Minibinder variants against toxin HigB-1

Target, toxin HigB-1: MIKNFASRETENLFRGRSPQRLPGDLQRRTLRKLSAINAAVALGDLRRIPGNRLEKLKGARSGQHSVRINDQWRICFVWRDGDAHEVEIVDYHR

Starting binder: METEREILMGIYSALLALTESNDPEARKEARKLYRKYKDYLKKNYEKYKHLLPKKDFDFDEYDQ

Backbone model:
Amino acid sequence: MIKNFASRETENLFRGRSPQRLPGDLQRRTLRKLSAINAAVALGDLRRIPGNRLEKLKGARSGQHSVRINDQWRICFVWRDGDAHEVEIVDYHR
Amino acid sequence: METEREILMGIYSALLALTESNDPEARKEARKLYRKYKDYLKKNYEKYKHLLPKKDFDFDEYDQ
């Protein structure tokens, strides 16, 4: 389950208050990925989805995981005790 | 009996694989999973319509 967000923008998208910053098809895909993170009980649930490319992050984001949205965007989060914390859409292209 | 969380995880997995993967085997398995939960999605359309691949989604699109 998602317990909290690291950005207001990510929270707004998840709660259905999304503005027009992302294309509509990308918004729907991102929302499905956030919803899958919220539904997951273990990281294995997310790893088994083919396009997620679940990664454990290093460096400045050590202790976080990411799932892929596309070549530019990922969702980063801390997985702790069966829950997702500090959930955030991150621009990996820049 | 499946919980709502398990049903939704199946739905999200199917829709994500069908919209993201070009792997024929992954798509074949995702279509099986989609067919299992299609009626649940239709029954609960208003609750989950924001998660469908597109506006005006055709529920028969992935039926084979």

Every structure and binding outcome here comes from computation, not from experiment.

1. Met9→Val is computed to give much weaker binding to the target. In the binder's first helix, Met9 lies against target Ala36, Ala39, Ala40 and Asp45. The variant has no reliable bound model, so its contacts are unknown, but a short, branched valine probably cannot cover this patch as a flexible methionine does. The starting binder remains the parent sequence.

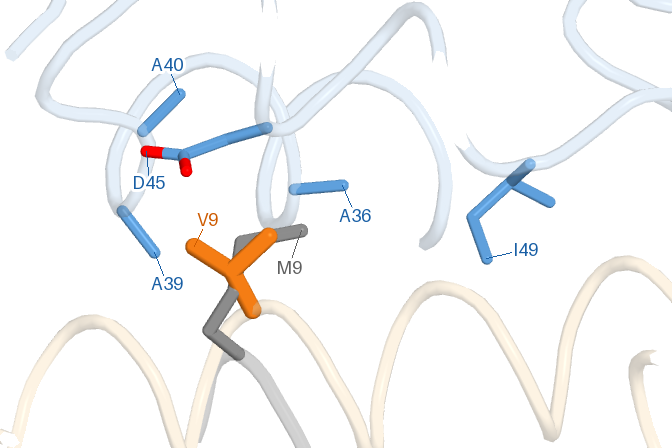
Met9→Val near target Ala36, Ala39, Ala40, Asp45 and Ile49, with the old side chain in gray, the new one in orange and target residues in blue. In every panel, a dashed line is a polar contact in that particular model; the discussion ignores those that don't recur across predictions.

2. Relative to the parent sequence, Leu15→Tyr weakens the predicted association with the target. Leu15, also in the first helix, rests against target Arg32. The tyrosine variant cannot be placed with confidence; its larger ring may fit poorly beside that arginine. Leucine stays.

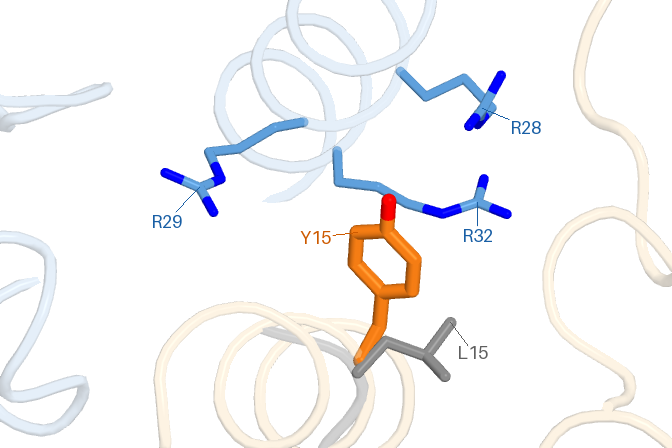
Leu15→Tyr with target Arg28, Arg29 and Arg32.

3. Arg5→Met is a large loss for predicted binding. Near the start of the first helix, Arg5 hydrogen-bonds to the backbone of target Ala39 and Ala40 and leans against target Ala39 and Val41. No dependable pose emerges for the variant. Methionine's side chain cannot donate hydrogen bonds, which plausibly accounts for the loss, and the swap is dropped.

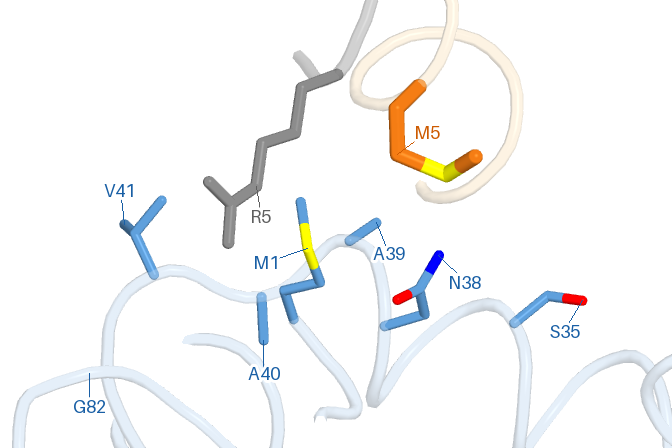
Arg5→Met, overlaid on the parent's pose, with target residues including Ala39, Ala40 and Val41.

4. For Thr19→Asp + Lys49→Arg, the predicted consequence for complex formation is a gain. In the first helix, Thr19 only grazes target Arg29 and Arg32, whereas Asp19 forms a salt bridge with Arg32 and hydrogen-bonds to Arg29 through its own backbone. In the second helix, the backbone of Lys49 bonds to target Arg28, while Arg49 has no stable contact in this model. Elsewhere, binder Glu61 gains salt bridges with target Arg28 and Arg32, binder Arg5 and Tyr12 lose their packing with target Ala39, and binder Glu20 loses its bridge to target Arg29. An added acid beside the arginines is a plausible cause, but neither swap is tested alone. Both enter the parent sequence.

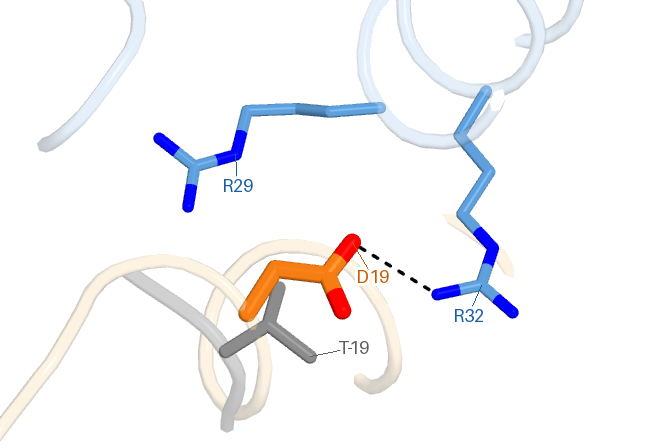
Thr19→Asp with target Arg29 and Arg32.

5. Introduced into this binder, Glu61→Lys is a roughly neutral change for predicted binding. This loop position gives up its salt bridges with target Arg28 and Arg32, and the lysine finds no lasting partner. Binder Asp19 trades its backbone bond to target Arg29 for a salt bridge, binder Glu20 also pairs with that arginine, and binder His50 meets target Leu31. These changes may offset the lost bridges. The parent sequence keeps Glu61.

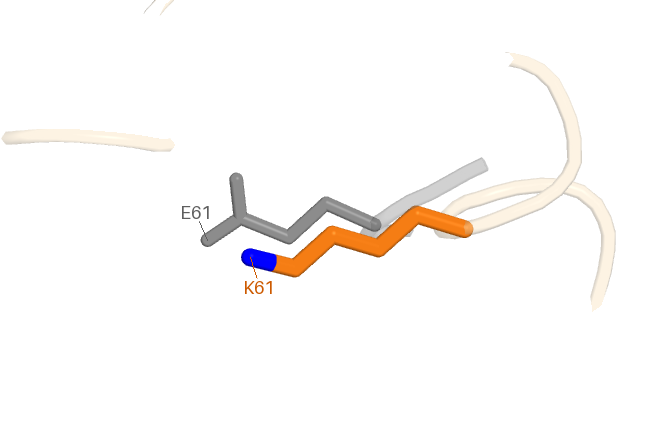
Glu61→Lys, with the parent binder overlaid on the new pose and no target residue near enough to be drawn.

6. Glu61→Gln is computed to leave binding to the target about the same. A hydrogen bond to target Arg32 replaces the salt bridges with target Arg28 and Arg32. Since neither removing nor reversing the charge matters much, these loop contacts seem to contribute little. The parent sequence is unchanged.

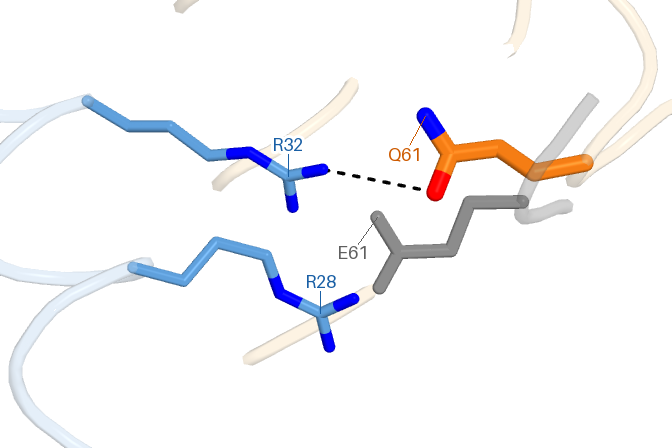
Glu61→Gln with target Arg28 and Arg32.

7. Relative to the parent sequence, Tyr12→Ile greatly strengthens the predicted association. In the first helix, Tyr12 contacts target Ser35 and Ala36; Ile12 keeps these and also reaches target Arg32. Binder Asp19 and Glu20 gain salt bridges with target Arg29, while the backbone bond from binder Asp19 and the bridges from binder Glu61 disappear. A compact aliphatic side chain probably sits against the target helix more snugly than a broad ring. Ile12 is carried forward.

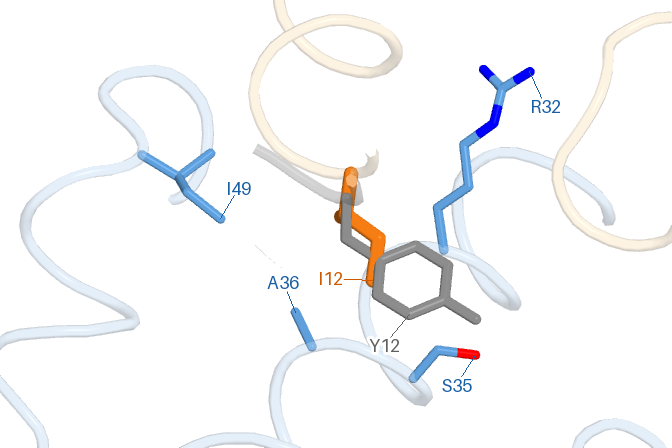
Tyr12→Ile with target Arg32, Ser35, Ala36 and Ile49.

8. Leu16→Thr is a gain for predicted binding. From the first helix, Leu16 touches target Arg32, Lys33 and Ile49, and threonine retains only Ile49. Binder Ala17 and Ala26 now meet target Pro50. Packing is lost between binder Met9 and target Ala36 and between binder Glu20 and target Gly51, as is the backbone bond from binder Pro53 to target Arg28. The smaller residue may let both binder helices settle against the target loop that carries Pro50. Thr16 joins the parent sequence.

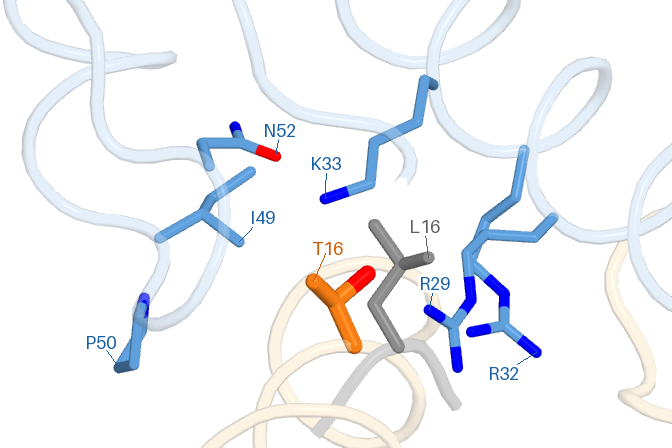
Leu16→Thr with target Arg29, Arg32, Lys33, Ile49, Pro50 and Asn52.

9. For Glu20→Ser, the modelled consequence for complex formation is a large loss. Glu20, late in the first helix, lies along target Arg29 and forms salt bridges with it and with target Lys33. Serine touches only target Gly51. It is short and uncharged, so the missing ion pairs are the likely cause. Glu20 is retained.

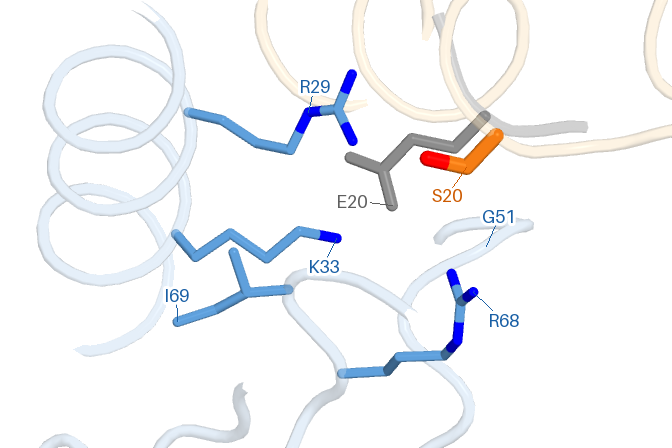
Glu20→Ser with target Arg29, Lys33, Gly51, Arg68 and Ile69.

10. Introduced into this binder, Leu15→Ala is a major setback for predicted binding. Alanine still touches target Arg32, but the binder shifts position. Binder Ile12 leaves target Arg32, and binder Ala17 and Ala26 leave target Pro50. New contacts from binder Met9, Pro53 and Glu61 to target Ala36, Leu31 and Arg28, respectively, apparently do not compensate. Leucine's bulk may help set how the helix lies, and it stays.

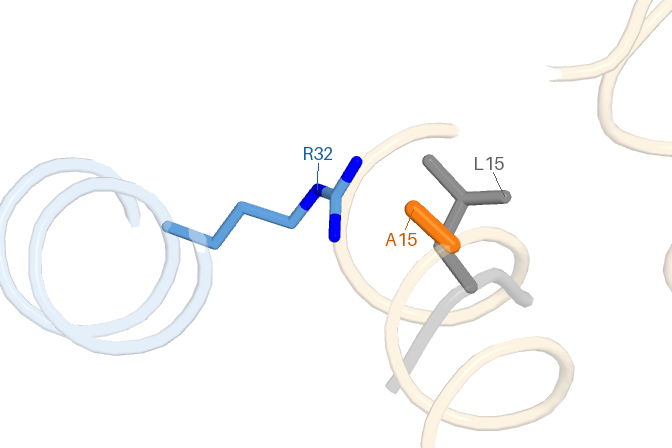
Leu15→Ala beside target Arg32.

11. Leu52→Phe is computed to give weaker binding to the target. In the loop after the second helix, Leu52 makes only glancing contact with target Arg28 and Arg32. Phe52 hydrogen-bonds to Arg28 through its backbone, with no packing seen for the ring. These contacts do not explain the decline, and the swap is not kept.

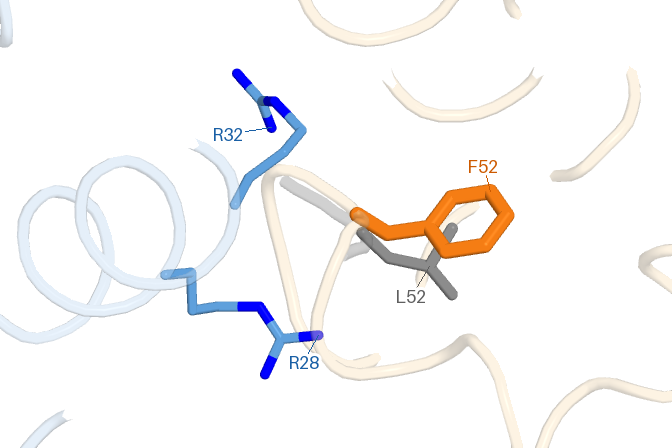
Leu52→Phe with target Arg28 and Arg32.

12. Relative to the parent sequence, Glu20→Trp sharply weakens the predicted association. The bound arrangement is uncertain, but tryptophan cannot replace the salt bridges with target Arg29 and Lys33. Both a small and a large uncharged residue fare badly here, which suggests that the negative charge matters. The parent sequence stands.

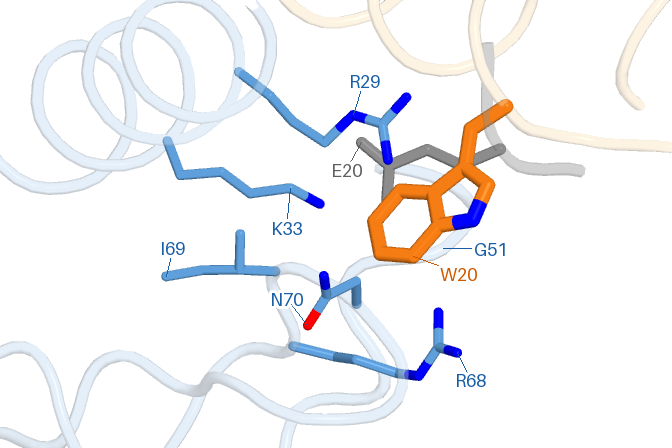
Glu20→Trp with target residues including Arg29, Lys33, Gly51 and Arg68.

13. Leu51→Val is predicted to be about binding-neutral. At the end of the second helix, either residue rests against target Arg32 and hydrogen-bonds to it through the binder backbone. That bond needs no particular side chain, and a smaller hydrophobic group seems sufficient for the packing. The parent sequence keeps Leu51.

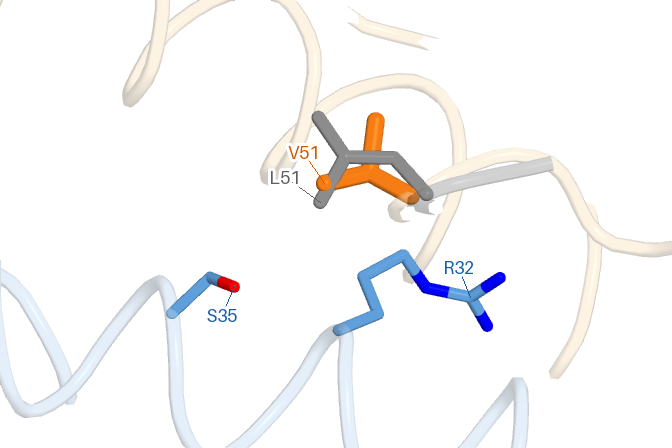
Leu51→Val with target Arg32 and Ser35.

14. For Thr16→Ser + Leu51→Gln, the predicted consequence for complex formation is a large loss. In the parent sequence, Thr16 contacts target Ile49 and Leu51 contacts target Arg32; the variant yields no trustworthy pose. Serine lacks threonine's methyl group, and glutamine puts a polar amide where leucine and valine are both tolerated. Either swap could erode nonpolar packing, but their effects cannot be separated. Neither is kept.

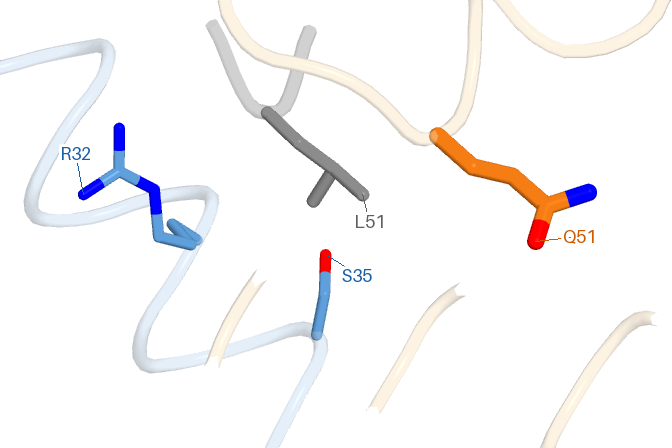
Leu51→Gln, overlaid on the parent's pose, with target Arg32 and Ser35.

15. Introduced into this binder, Ala26→Phe is a setback for predicted binding. This second-helix position touches target Pro50 before and after the swap, so the contacts offer no clear reason. One possibility is that the ring is too bulky for the close approach that alanine allows. Ala26 remains.

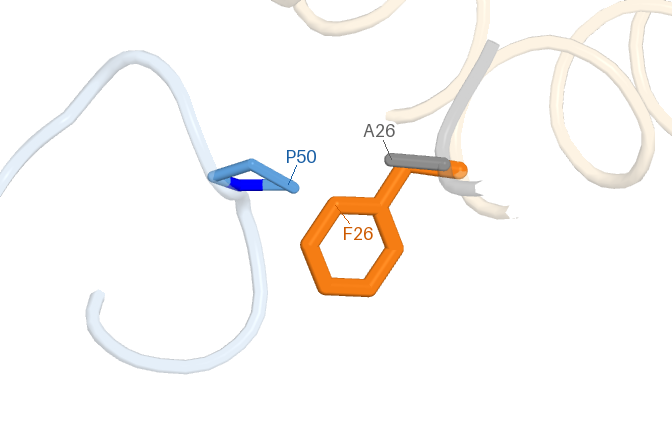
Ala26→Phe beside target Pro50.

16. Asp19→Thr + Lys55→Asp is computed to give far weaker binding to the target. Binder Asp19 forms a salt bridge with target Arg32, while Lys55, in a binder loop, only brushes target Arg28. The variant cannot be positioned reliably. Losing the acid at position 19 is a plausible cause and agrees with variant 4, though again a second swap prevents firm attribution. The parent sequence is unchanged.

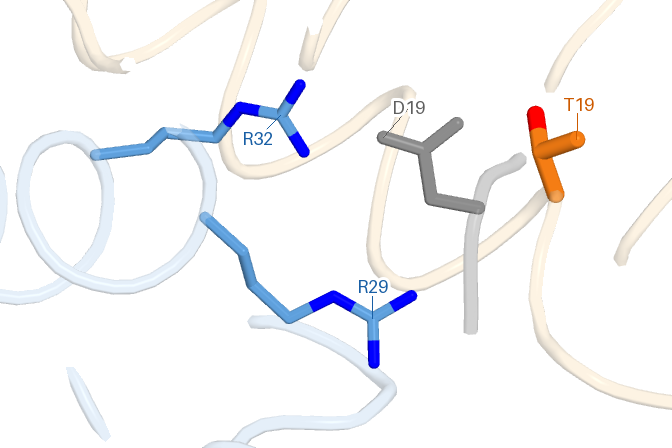
Asp19→Thr, overlaid on the parent's pose, with target Arg29 and Arg32.

17. Relative to the parent sequence, His50→Asp does not appreciably alter the predicted association. His50, in the second helix, lies against target Leu31, whereas aspartate only skims target Arg28 and Leu31. Binder Leu51 picks up contact with Leu31, which may make up the difference. His50 stays.

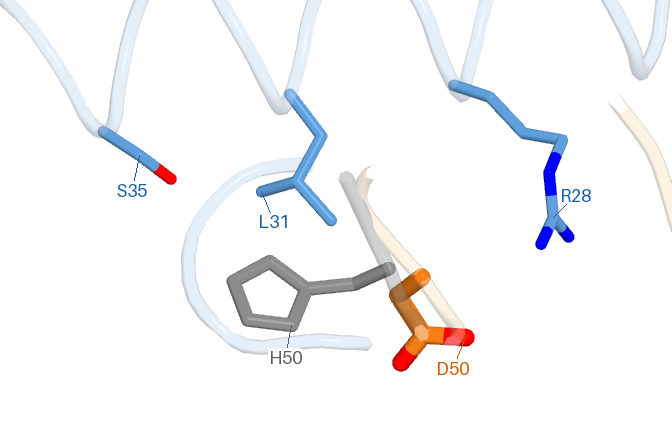
His50→Asp with target Arg28, Leu31 and Ser35.

18. Glu20→Gln + Leu51→Glu is a large loss for predicted binding, and no convincing bound model results. Glutamine keeps the size of binder Glu20 but lacks the charge that pairs with target Arg29 and Lys33. Glutamate at binder position 51 replaces a hydrophobic side chain lying against target Arg32. The result fits the other swaps at position 20, but either change could be responsible. Both are dropped.

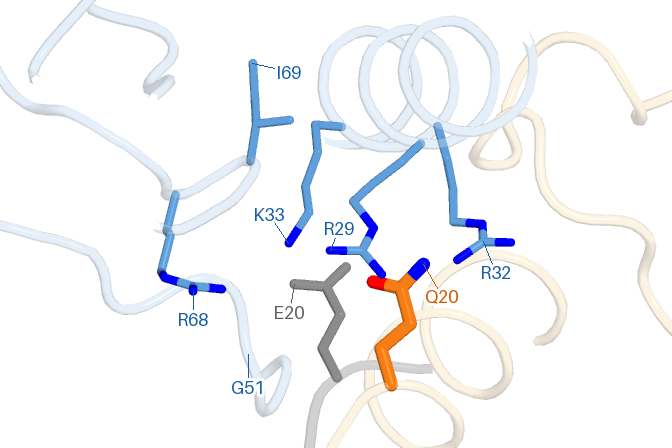
Glu20→Gln, overlaid on the parent's pose, with target residues including Arg29, Arg32 and Lys33.

19. For Ala17→Phe, the modelled consequence for complex formation is a large loss. This first-helix position still touches target Pro50, but binder Leu15 parts from target Arg32, and binder Glu20 loses its packing with target Arg29 and its bridge to target Lys33. Earlier in the helix, binder Arg5 gains a bond to the backbone of target Ala40, and binder Leu8 and Met9 meet target Ala39 and Ala36, respectively. The ring may lever the later part of the helix away from the basic patch. Ala17 is kept.

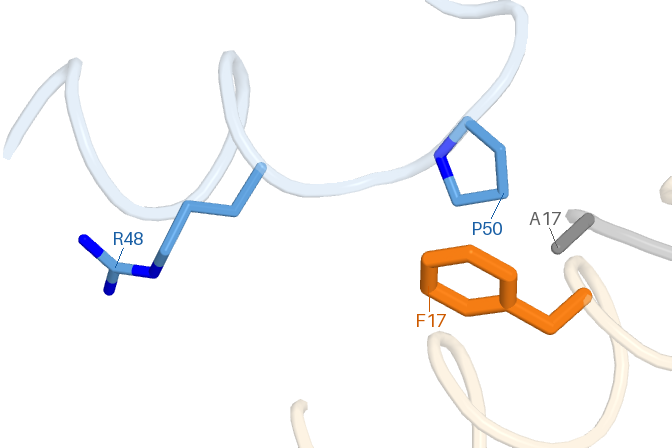
Ala17→Phe with target Arg48 and Pro50.

The best design overall is variant 8, which carries Tyr12→Ile + Leu16→Thr + Thr19→Asp + Lys49→Arg. It is predicted to bind far better than the starting binder, and its interface is modelled with confidence.

Final binder: METEREILMGIISALTALDESNDPEARKEARKLYRKYKDYLKKNYEKYRHLLPKKDFDFDEYDQ

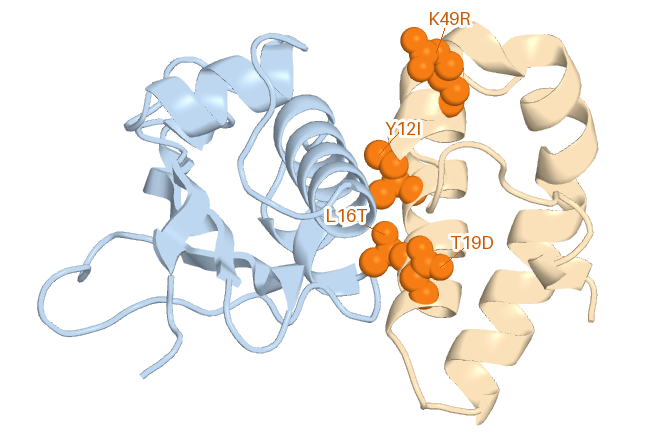
The whole final complex, with the target in pale blue, the binder in pale orange and the side chains that differ from the start as orange spheres.

The predictions favor a binder whose first helix carries most of the interface and presents acids to the basic patch of HigB-1. Binder Glu20 pairs with target Arg29 and Lys33, and every variant lacking it fares much worse. Binder Asp19 pairs with target Arg32 and also appears favored, although that evidence comes only from paired swaps. At the other end of the helix, the models prefer arginine at position 5, which bonds to the backbone of target Ala39 and pairs with target Asp45, and methionine over valine at position 9.

Between these ends, side-chain size appears decisive. The predictions favor isoleucine over tyrosine at binder position 12, against target Arg32, Ser35 and Ala36, and leucine over either alanine or tyrosine at position 15. Facing target Ile49 and Pro50 they favor small residues: threonine at binder position 16 and alanine at 17 and 26. Binder positions 50 and 61 tolerate the swaps tried, and position 51 accepts leucine or valine, with polar replacements untested on their own. For predicted binding, the changes to avoid are aromatic rings at binder positions 12, 15, 17, 20, 26 and 52, shortened side chains at 9 and 15, and removal of the charges at 5, 20 and probably 19.